Client: My target is the putative phospholipid-binding protein MlaC from Nitrincola: MLRQLFWRPFLALLVLTASAQALAIDKDWEEAKAVVEETTEKMLVLMSDKSLLSASNKDRLETEIQNIVTPVIDFYGFGRGVMGRFARTATEEELQRFAGILKTTLVRTYSIAVSDFSVASYRIVPPRAPSPRPELQVVNVVMTSSAGQTFNILYYMRKDEGRWMLVNVMVEGINLRLTFQNQFADMYQRARSVSGVIDGWEERVASTIAQVVKDVEG

The starting design is a 91-residue minibinder: SNLLSQGWFYVESDDPDNPFHMWIFQDDEDGNKYSFYFLDPDGKLYELKWDNDDKEEAREKLEEILEELRKEGKATPEVVKYFEELIKELQ

A model of the two together, with the target as the first chain:
Amino acid sequence: MLRQLFWRPFLALLVLTASAQALAIDKDWEEAKAVVEETTEKMLVLMSDKSLLSASNKDRLETEIQNIVTPVIDFYGFGRGVMGRFARTATEEELQRFAGILKTTLVRTYSIAVSDFSVASYRIVPPRAPSPRPELQVVNVVMTSSAGQTFNILYYMRKDEGRWMLVNVMVEGINLRLTFQNQFADMYQRARSVSGVIDGWEERVASTIAQVVKDVEG
Amino acid sequence: SNLLSQGWFYVESDDPDNPFHMWIFQDDEDGNKYSFYFLDPDGKLYELKWDNDDKEEAREKLEEILEELRKEGKATPEVVKYFEELIKELQ
Repeated sequence: MLRQLFWRPFLALLVLTASAQALAIDKDWEEAKAVVEETTEKMLVLMSDKSLLSASNKDRLETEIQNIVTPVIDFYGFGRGVMGRFARTATEEELQRFAGILKTTLVRTYSIAVSDFSVASYRIVPPRAPSPRPELQVVNVVMTSSAGQTFNILYYMRKDEGRWMLVNVMVEGINLRLTFQNQFADMYQRARSVSGVIDGWEERVASTIAQVVKDVEG
Repeated sequence: SNLLSQGWFYVESDDPDNPFHMWIFQDDEDGNKYSFYFLDPDGKLYELKWDNDDKEEAREKLEEILEELRKEGKATPEVVKYFEELIKELQ
């Protein structure tokens, strides 16, 4: 009873500083947007190079994609999120190994998608309100394919040690981290170890991404 | 309902006449600590933080916020949907 009365005035005190914070937050969002925009533009340049997209250049394409995404994706942090509750029992070697496998499989999967997908345009949609946590920003991108389909993509960005890093993606409402977290848990029920899940991850990721693409395309 | 399991949830209103924003952050790697933020149409920001030991108190406070929104005419069906989903996850 008394504890509930104690917290009610506290909630009311959080109401008043929106205008000054709005200016600072717009700057932080613009920084996160710039990273997403720069990365998107680099990927579009790769997609325009028809010689690089040929099957004989698969290794070169993967290297170029890796060079673009490695500075901006926190694979270690993403991997801990994918492991979910199993991260506490994972060794540091398992965490590092999973981060490496995630990078390899995502780069390979992107190389396939880049060669099969054509982007006509994209638009970055600014938020209508500032993030309450300036180090956490969501960058909303609407992509239009050459076939005329539109895809709403939310890039979840975190500023870590002065750098904006991608920590999750939502495509048409499908949360990639949660999707992979469910996959990890499912695989763990059969493998009974973190290392066992990591060993089978590459093949399972390809299947999971294929299903997400089908679900988005409807 | 899956709001808490997403680790970082964000939604903004599709209705420009009744704008709102909601954020839910998982604050620790183990899924034991959360932050909730709700920005209402008038720019009033509600904040709630809890851990799994405080789920019932957090649920009660969310119910109080939703009731305040109802009294102020701000509890649109979309607002009610997200509040009730979160409240249900805290039971």

How does it sit?

Consultant: Every structure and outcome we discuss is computed, not measured. The binder lays its strands against the target. On its first strand, Trp8 rests on the target's Leu136, Gln137, Val138, Tyr156, Met157 and Val167, while Tyr10 also meets Val138. On its second, His21, Trp23 and Phe25 follow the target loop from Arg128 to Arg133, and nearby binder Asp27 forms a salt bridge with Arg133.

Client: Call the best design so far the reference. What happens in the trial of binder phenylalanine 38 to aspartate?

Consultant: It ranks far worse, with no reliable placement on the target. Phe38, on the third strand, has no steady target contact, so the interface doesn't explain this. The binder's own fold may need the ring.

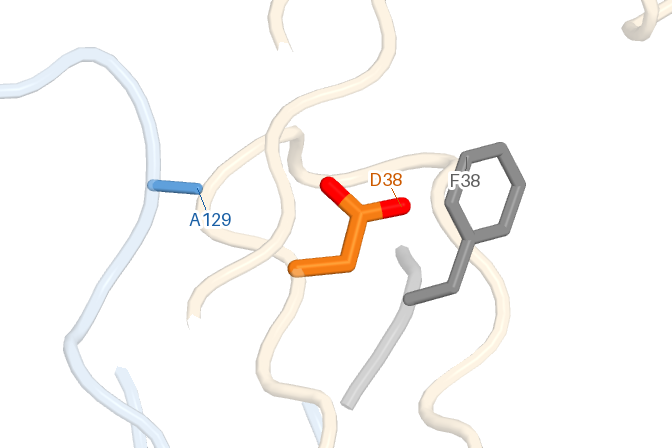
Phenylalanine 38 (gray) to aspartate (orange), overlaid on the earlier pose, with target Ala129 in blue. Each close-up shows one of several predicted models, with close polar atoms joined by dashes; some don't hold up in repeat predictions, and the text doesn't count them.

Client: And phenylalanine 25 to glutamine?

Consultant: A large predicted loss. The ring lies against the target's Arg133 and Leu136, whereas the glutamine variant finds no convincing pose. A flexible amide probably cannot replace that broad nonpolar surface.

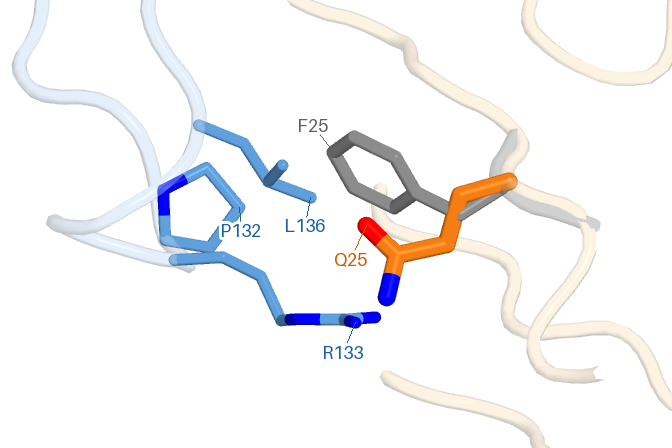
Phenylalanine 25 to glutamine, overlaid on the earlier pose, with target Pro132, Arg133 and Leu136.

Client: What about histidine 21 to tyrosine?

Consultant: That ranks better and becomes the reference. Histidine touches the target's Arg128 and Ala129, and tyrosine only Ala129, so the contacts offer no clear reason. The larger ring may simply fit this loop more snugly.

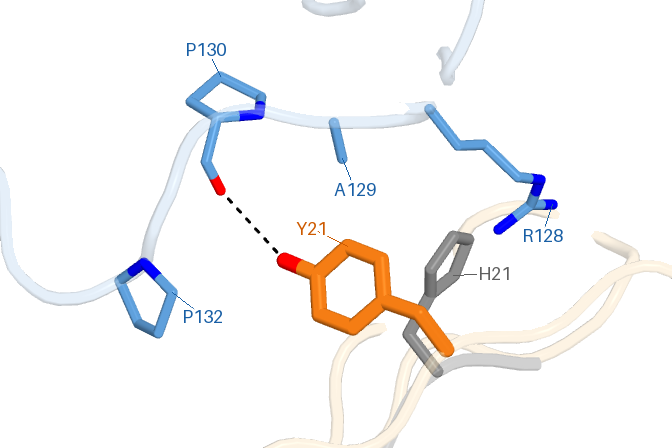
Histidine 21 to tyrosine, with target Arg128, Ala129, Pro130 and Pro132.

Client: Leucine 39 to glutamate, on the third strand?

Consultant: It is predicted to impair binding severely. Leu39 leans on target Arg128, and with glutamate the binder has no dependable position. An acid beside arginine sounds attractive, but arginine also has a hydrocarbon stem, which leucine may suit better.

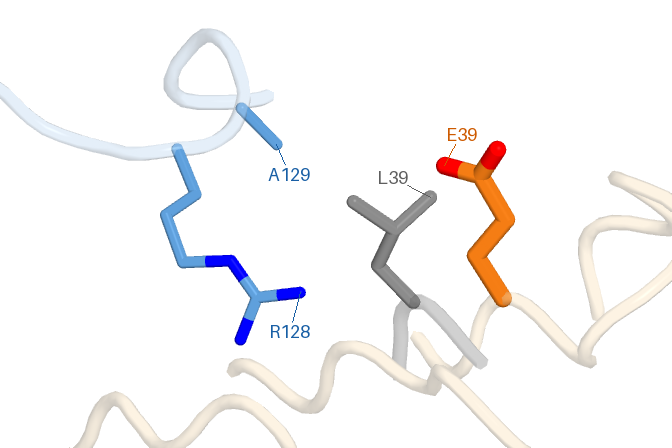
Leucine 39 to glutamate, with target Arg128 and Ala129.

Client: How does lysine 49 to glutamate fare?

Consultant: The calculation disfavors it. Lys49, on the fourth strand, sits near the target's similarly charged Arg133, but glutamate finds no lasting partner. The binder shifts, its Glu12 pairing with target Arg128 while its Phe25 leaves target Pro132. That lost packing may outweigh any relief from repulsion.

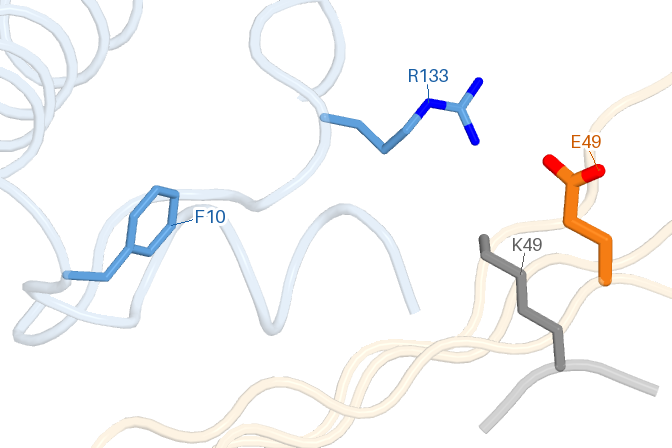
Lysine 49 to glutamate, with the target's Phe10 and Arg133.

Client: Tryptophan 23 to asparagine?

Consultant: That is expected to hurt badly. In the reference, Trp23 spans the target's Ser131, Pro132 and Val138, and without it no trustworthy pose emerges. Asparagine is probably too small and polar to cover both loop and strand.

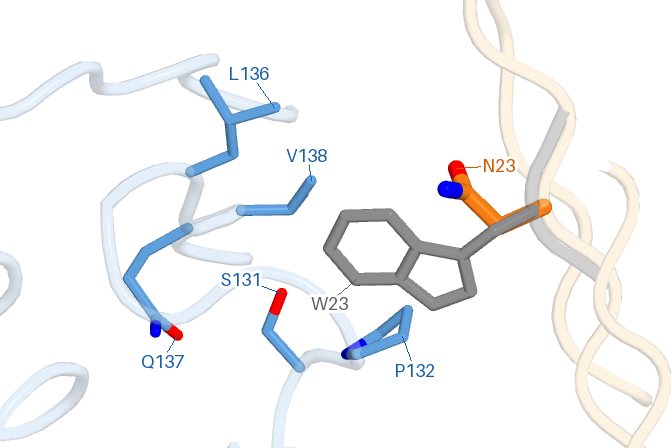
Tryptophan 23 to asparagine, overlaid on the earlier pose, with target Ser131, Pro132 and Val138.

Client: What does tryptophan 8 to phenylalanine do?

Consultant: It is predicted to improve binding and is carried forward. Phenylalanine keeps the target's Leu136, Gln137, Val138 and Tyr156, giving up Met157 and Val167. Meanwhile, binder Ser5 gains backbone hydrogen bonds with target Arg177 and Gln181. Perhaps the smaller ring lets the start of the binder settle against that helix.

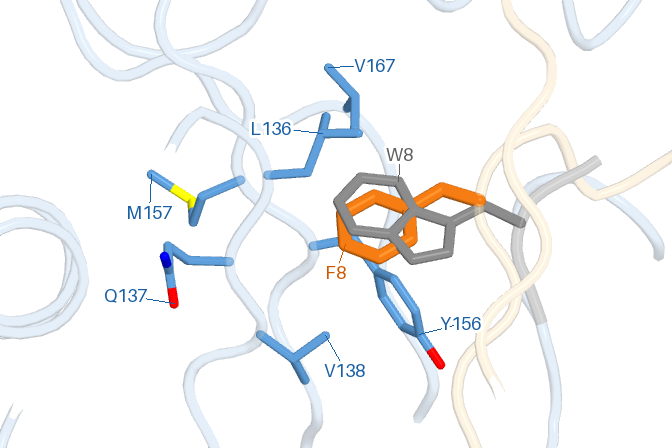
Tryptophan 8 to phenylalanine, with target Leu136, Gln137, Val138, Tyr156, Met157 and Val167.

Client: And glutamate 12 to lysine, along the same strand?

Consultant: A predicted gain, giving a new reference. Position 12 trades a salt bridge with target Arg128 for a hydrogen bond to target Asn140, and the binder moves. Its Tyr10 gains packing with target Leu154 and a backbone hydrogen bond with target Tyr156. Binder Asp14 takes over Arg128, though binder Asp30 loses its salt bridge with target Arg80. The benefit plausibly comes from seating the first strand better.

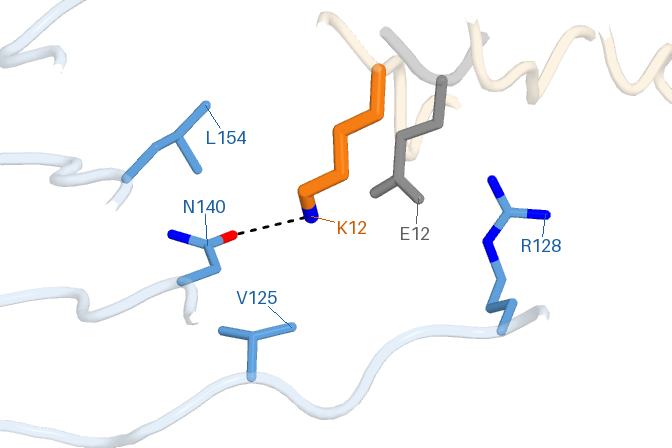
Glutamate 12 to lysine, with target Val125, Arg128, Asn140 and Leu154.

Client: Tyrosine 10 to phenylalanine?

Consultant: This is favored by the calculation and joins the reference. Both rings contact the target's Val138, Leu154 and Tyr156, and the backbone hydrogen bond stays, so this largely nonpolar patch seems not to need the hydroxyl. Elsewhere, binder Tyr21 gains target Pro127, binder Leu39 and Asp40 replace Ser13 and Asp14 at target Arg128, and binder Gln6 loses its bond to target Asn175. Those rearrangements may also matter.

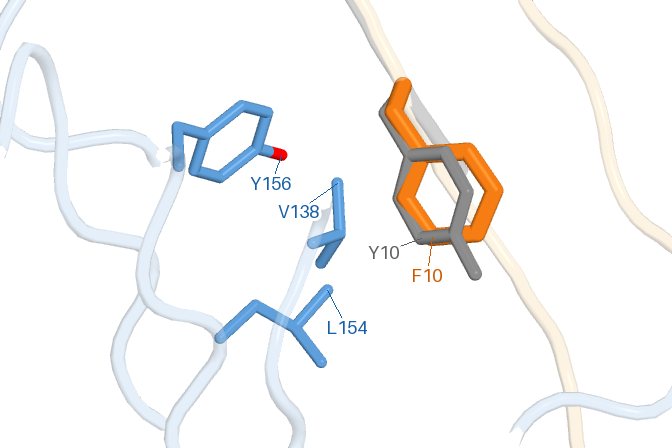
Tyrosine 10 to phenylalanine, with target Val138, Leu154 and Tyr156.

Client: What about phenylalanine 10 to aspartate?

Consultant: It ranks far worse. Aspartate hydrogen-bonds to target Tyr156, but the ring's packing is gone, as are the bonds from binder Lys12 and Ser5 to target Asn140 and Gln181. A short, charged group probably suits this greasy patch poorly, despite some contacts gained elsewhere.

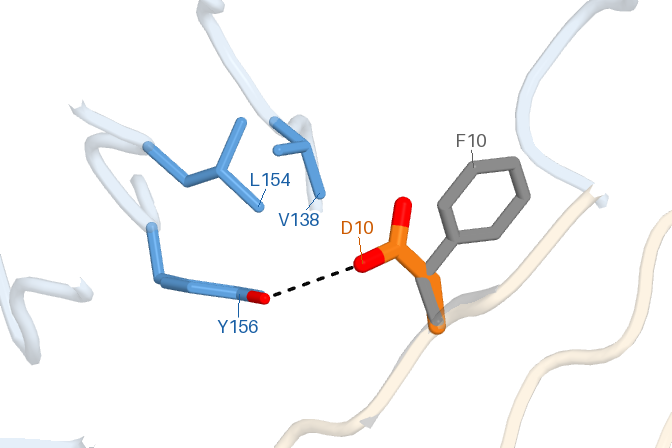
Phenylalanine 10 to aspartate, the old binder overlaid on the new pose, with target Val138, Leu154 and Tyr156.

Client: How does the trial of tyrosine 37 to isoleucine go?

Consultant: It ranks about the same, so the reference stays. Either side chain reaches from the third strand to target Pro132, although the pose shifts and binder Phe8 loses target Gln137. Nonpolar contact seems sufficient here, with or without a ring.

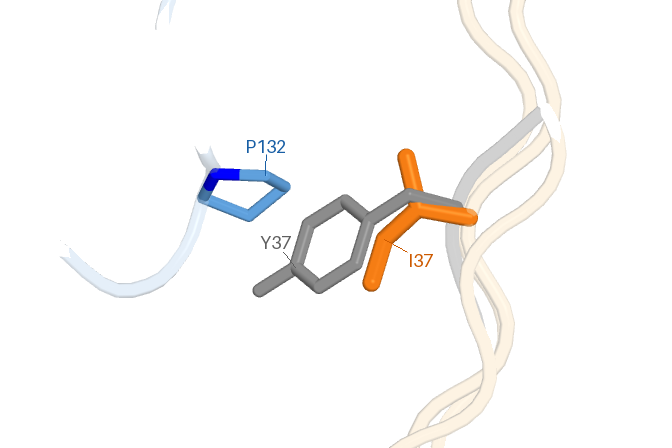
Tyrosine 37 to isoleucine, with target Pro132.

Client: Proline 19 to lysine, in a binder loop?

Consultant: No appreciable change is predicted, and proline is kept. Proline rests against target Arg128, while lysine only grazes it, suggesting that this contact contributes little.

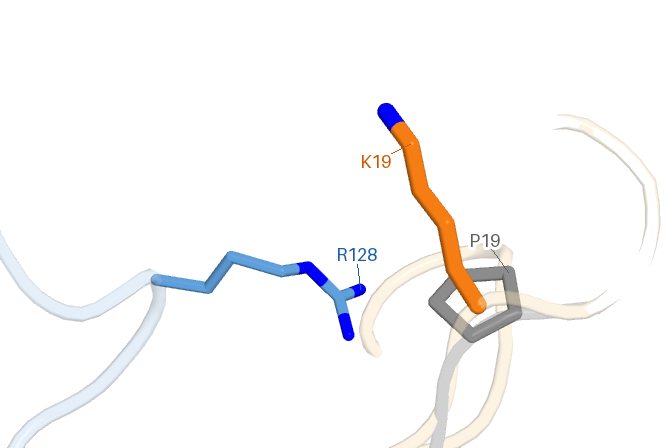
Proline 19 to lysine, with target Arg128.

Client: Phenylalanine 8 to valine?

Consultant: The calculation strongly disfavors it. Valine holds on to target Leu136 but loses Gln137, Val138 and Tyr156. Being hydrophobic is apparently not enough: tryptophan and phenylalanine both reach across this patch, and valine falls short.

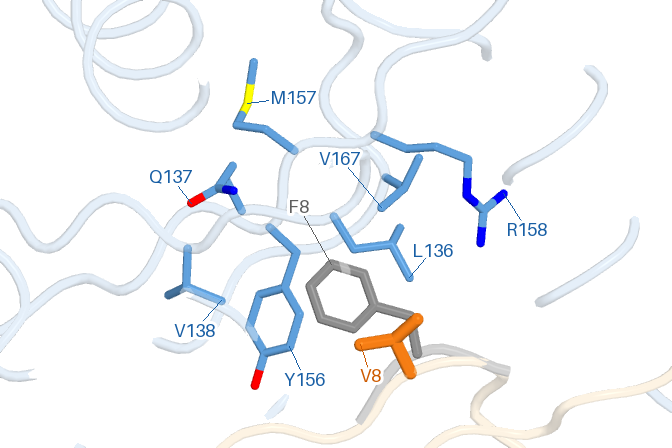
Phenylalanine 8 to valine, with target Leu136, Gln137, Val138 and Tyr156.

Client: And leucine 39 to aspartate?

Consultant: That is expected to hurt. Aspartate forms a salt bridge with target Arg128 in place of leucine's packing, and binder Ser35 and Tyr37 gain hydrogen bonds to target Arg133. Since glutamate also loses here, leucine's nonpolar surface may be worth more than a charge pair, whether to the interface or to the binder's strand.

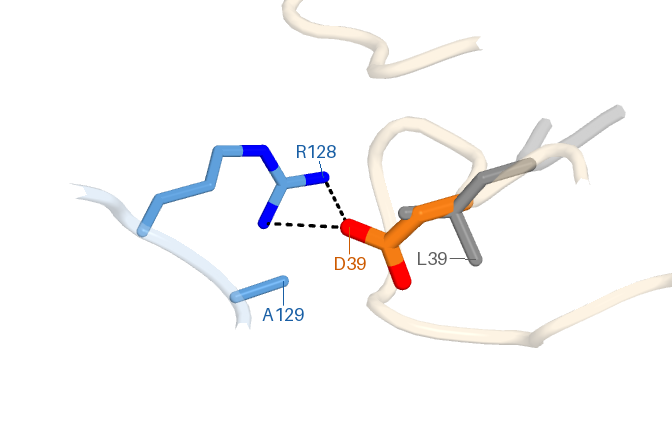
Leucine 39 to aspartate, with target Arg128 and Ala129.

Client: What of phenylalanine 10 to asparagine?

Consultant: A large predicted loss. Asparagine retains only target Leu154, and the binder shifts, its Lys12 leaving target Asn140 and its Phe8 leaving target Gln137. As both this neutral residue and aspartate fare badly, the missing ring is a likelier cause than charge alone.

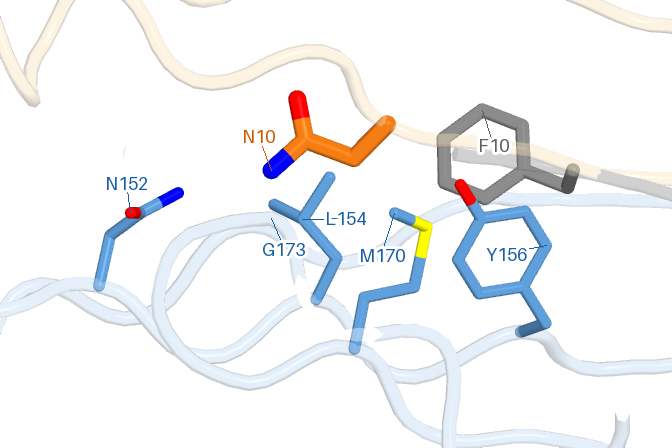
Phenylalanine 10 to asparagine, the old binder overlaid on the new pose, with target Leu154, Tyr156 and Met170.

Client: Asparagine 2 to glutamate?

Consultant: It ranks about level with the reference and is not adopted. Both residues, in the binder's opening loop, lie against target Leu178, a contact that seems indifferent to the added charge.

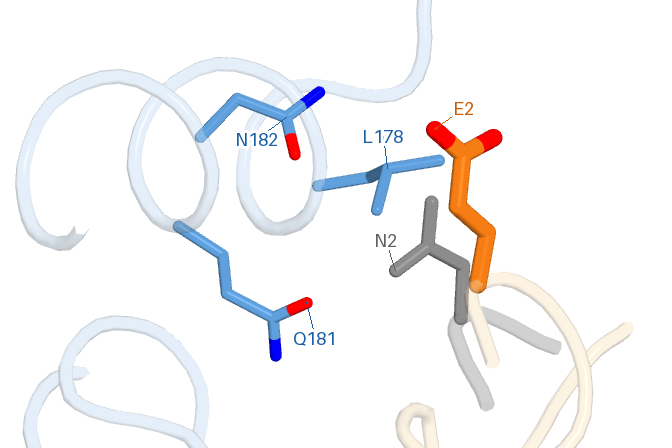
Asparagine 2 to glutamate, with target Leu178, Gln181 and Asn182.

Client: And proline 19 to tyrosine?

Consultant: It is predicted to impair binding greatly. Where proline touches target Arg128, tyrosine packs against and hydrogen-bonds to target Asn152. The binder moves and gains other contacts, but its Phe10 loses packing with target Tyr156 and its Lys12 loses target Asn140. Because lysine is tolerated here, the trouble probably lies in the ring drawing the binder out of place, more than in losing proline.

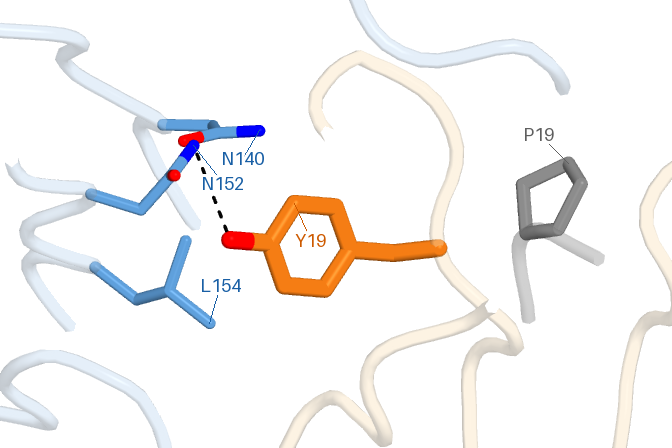
Proline 19 to tyrosine, the old binder overlaid on the new pose, with target Asn140, Asn152 and Leu154.

Client: Which design is best overall?

Consultant: The one combining histidine 21 to tyrosine, tryptophan 8 to phenylalanine, glutamate 12 to lysine and tyrosine 10 to phenylalanine. It ranks far better than the start, and its interface is predicted with confidence: SNLLSQGFFFVKSDDPDNPFYMWIFQDDEDGNKYSFYFLDPDGKLYELKWDNDDKEEAREKLEEILEELRKEGKATPEVVKYFEELIKELQ

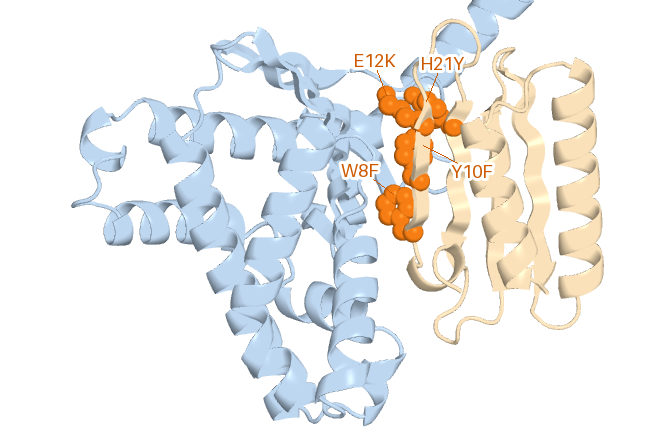
The final complex, with the target pale blue, the binder pale orange and side chains that differ from the start as orange spheres.

Client: So what does this target want from a binder?

Consultant: The predictions favor a sheet with an aromatic face. Phenylalanines at binder positions 8 and 10 cover the target's Leu136, Val138, Leu154 and Tyr156, with Lys12 alongside bonding to target Asn140. Along the target loop from Pro127 to Arg133, they favor the binder's aromatic Tyr21, Trp23 and Phe25 and its nonpolar Leu39. Binder positions 2, 19 and 37 accept glutamate, lysine and isoleucine respectively, without gain.

They disfavor small or polar replacements for the rings at binder positions 8, 10, 23 and 25, aspartate at 38 and tyrosine at 19. They also disfavor acids at 39 and 49, however inviting the target's nearby arginines look.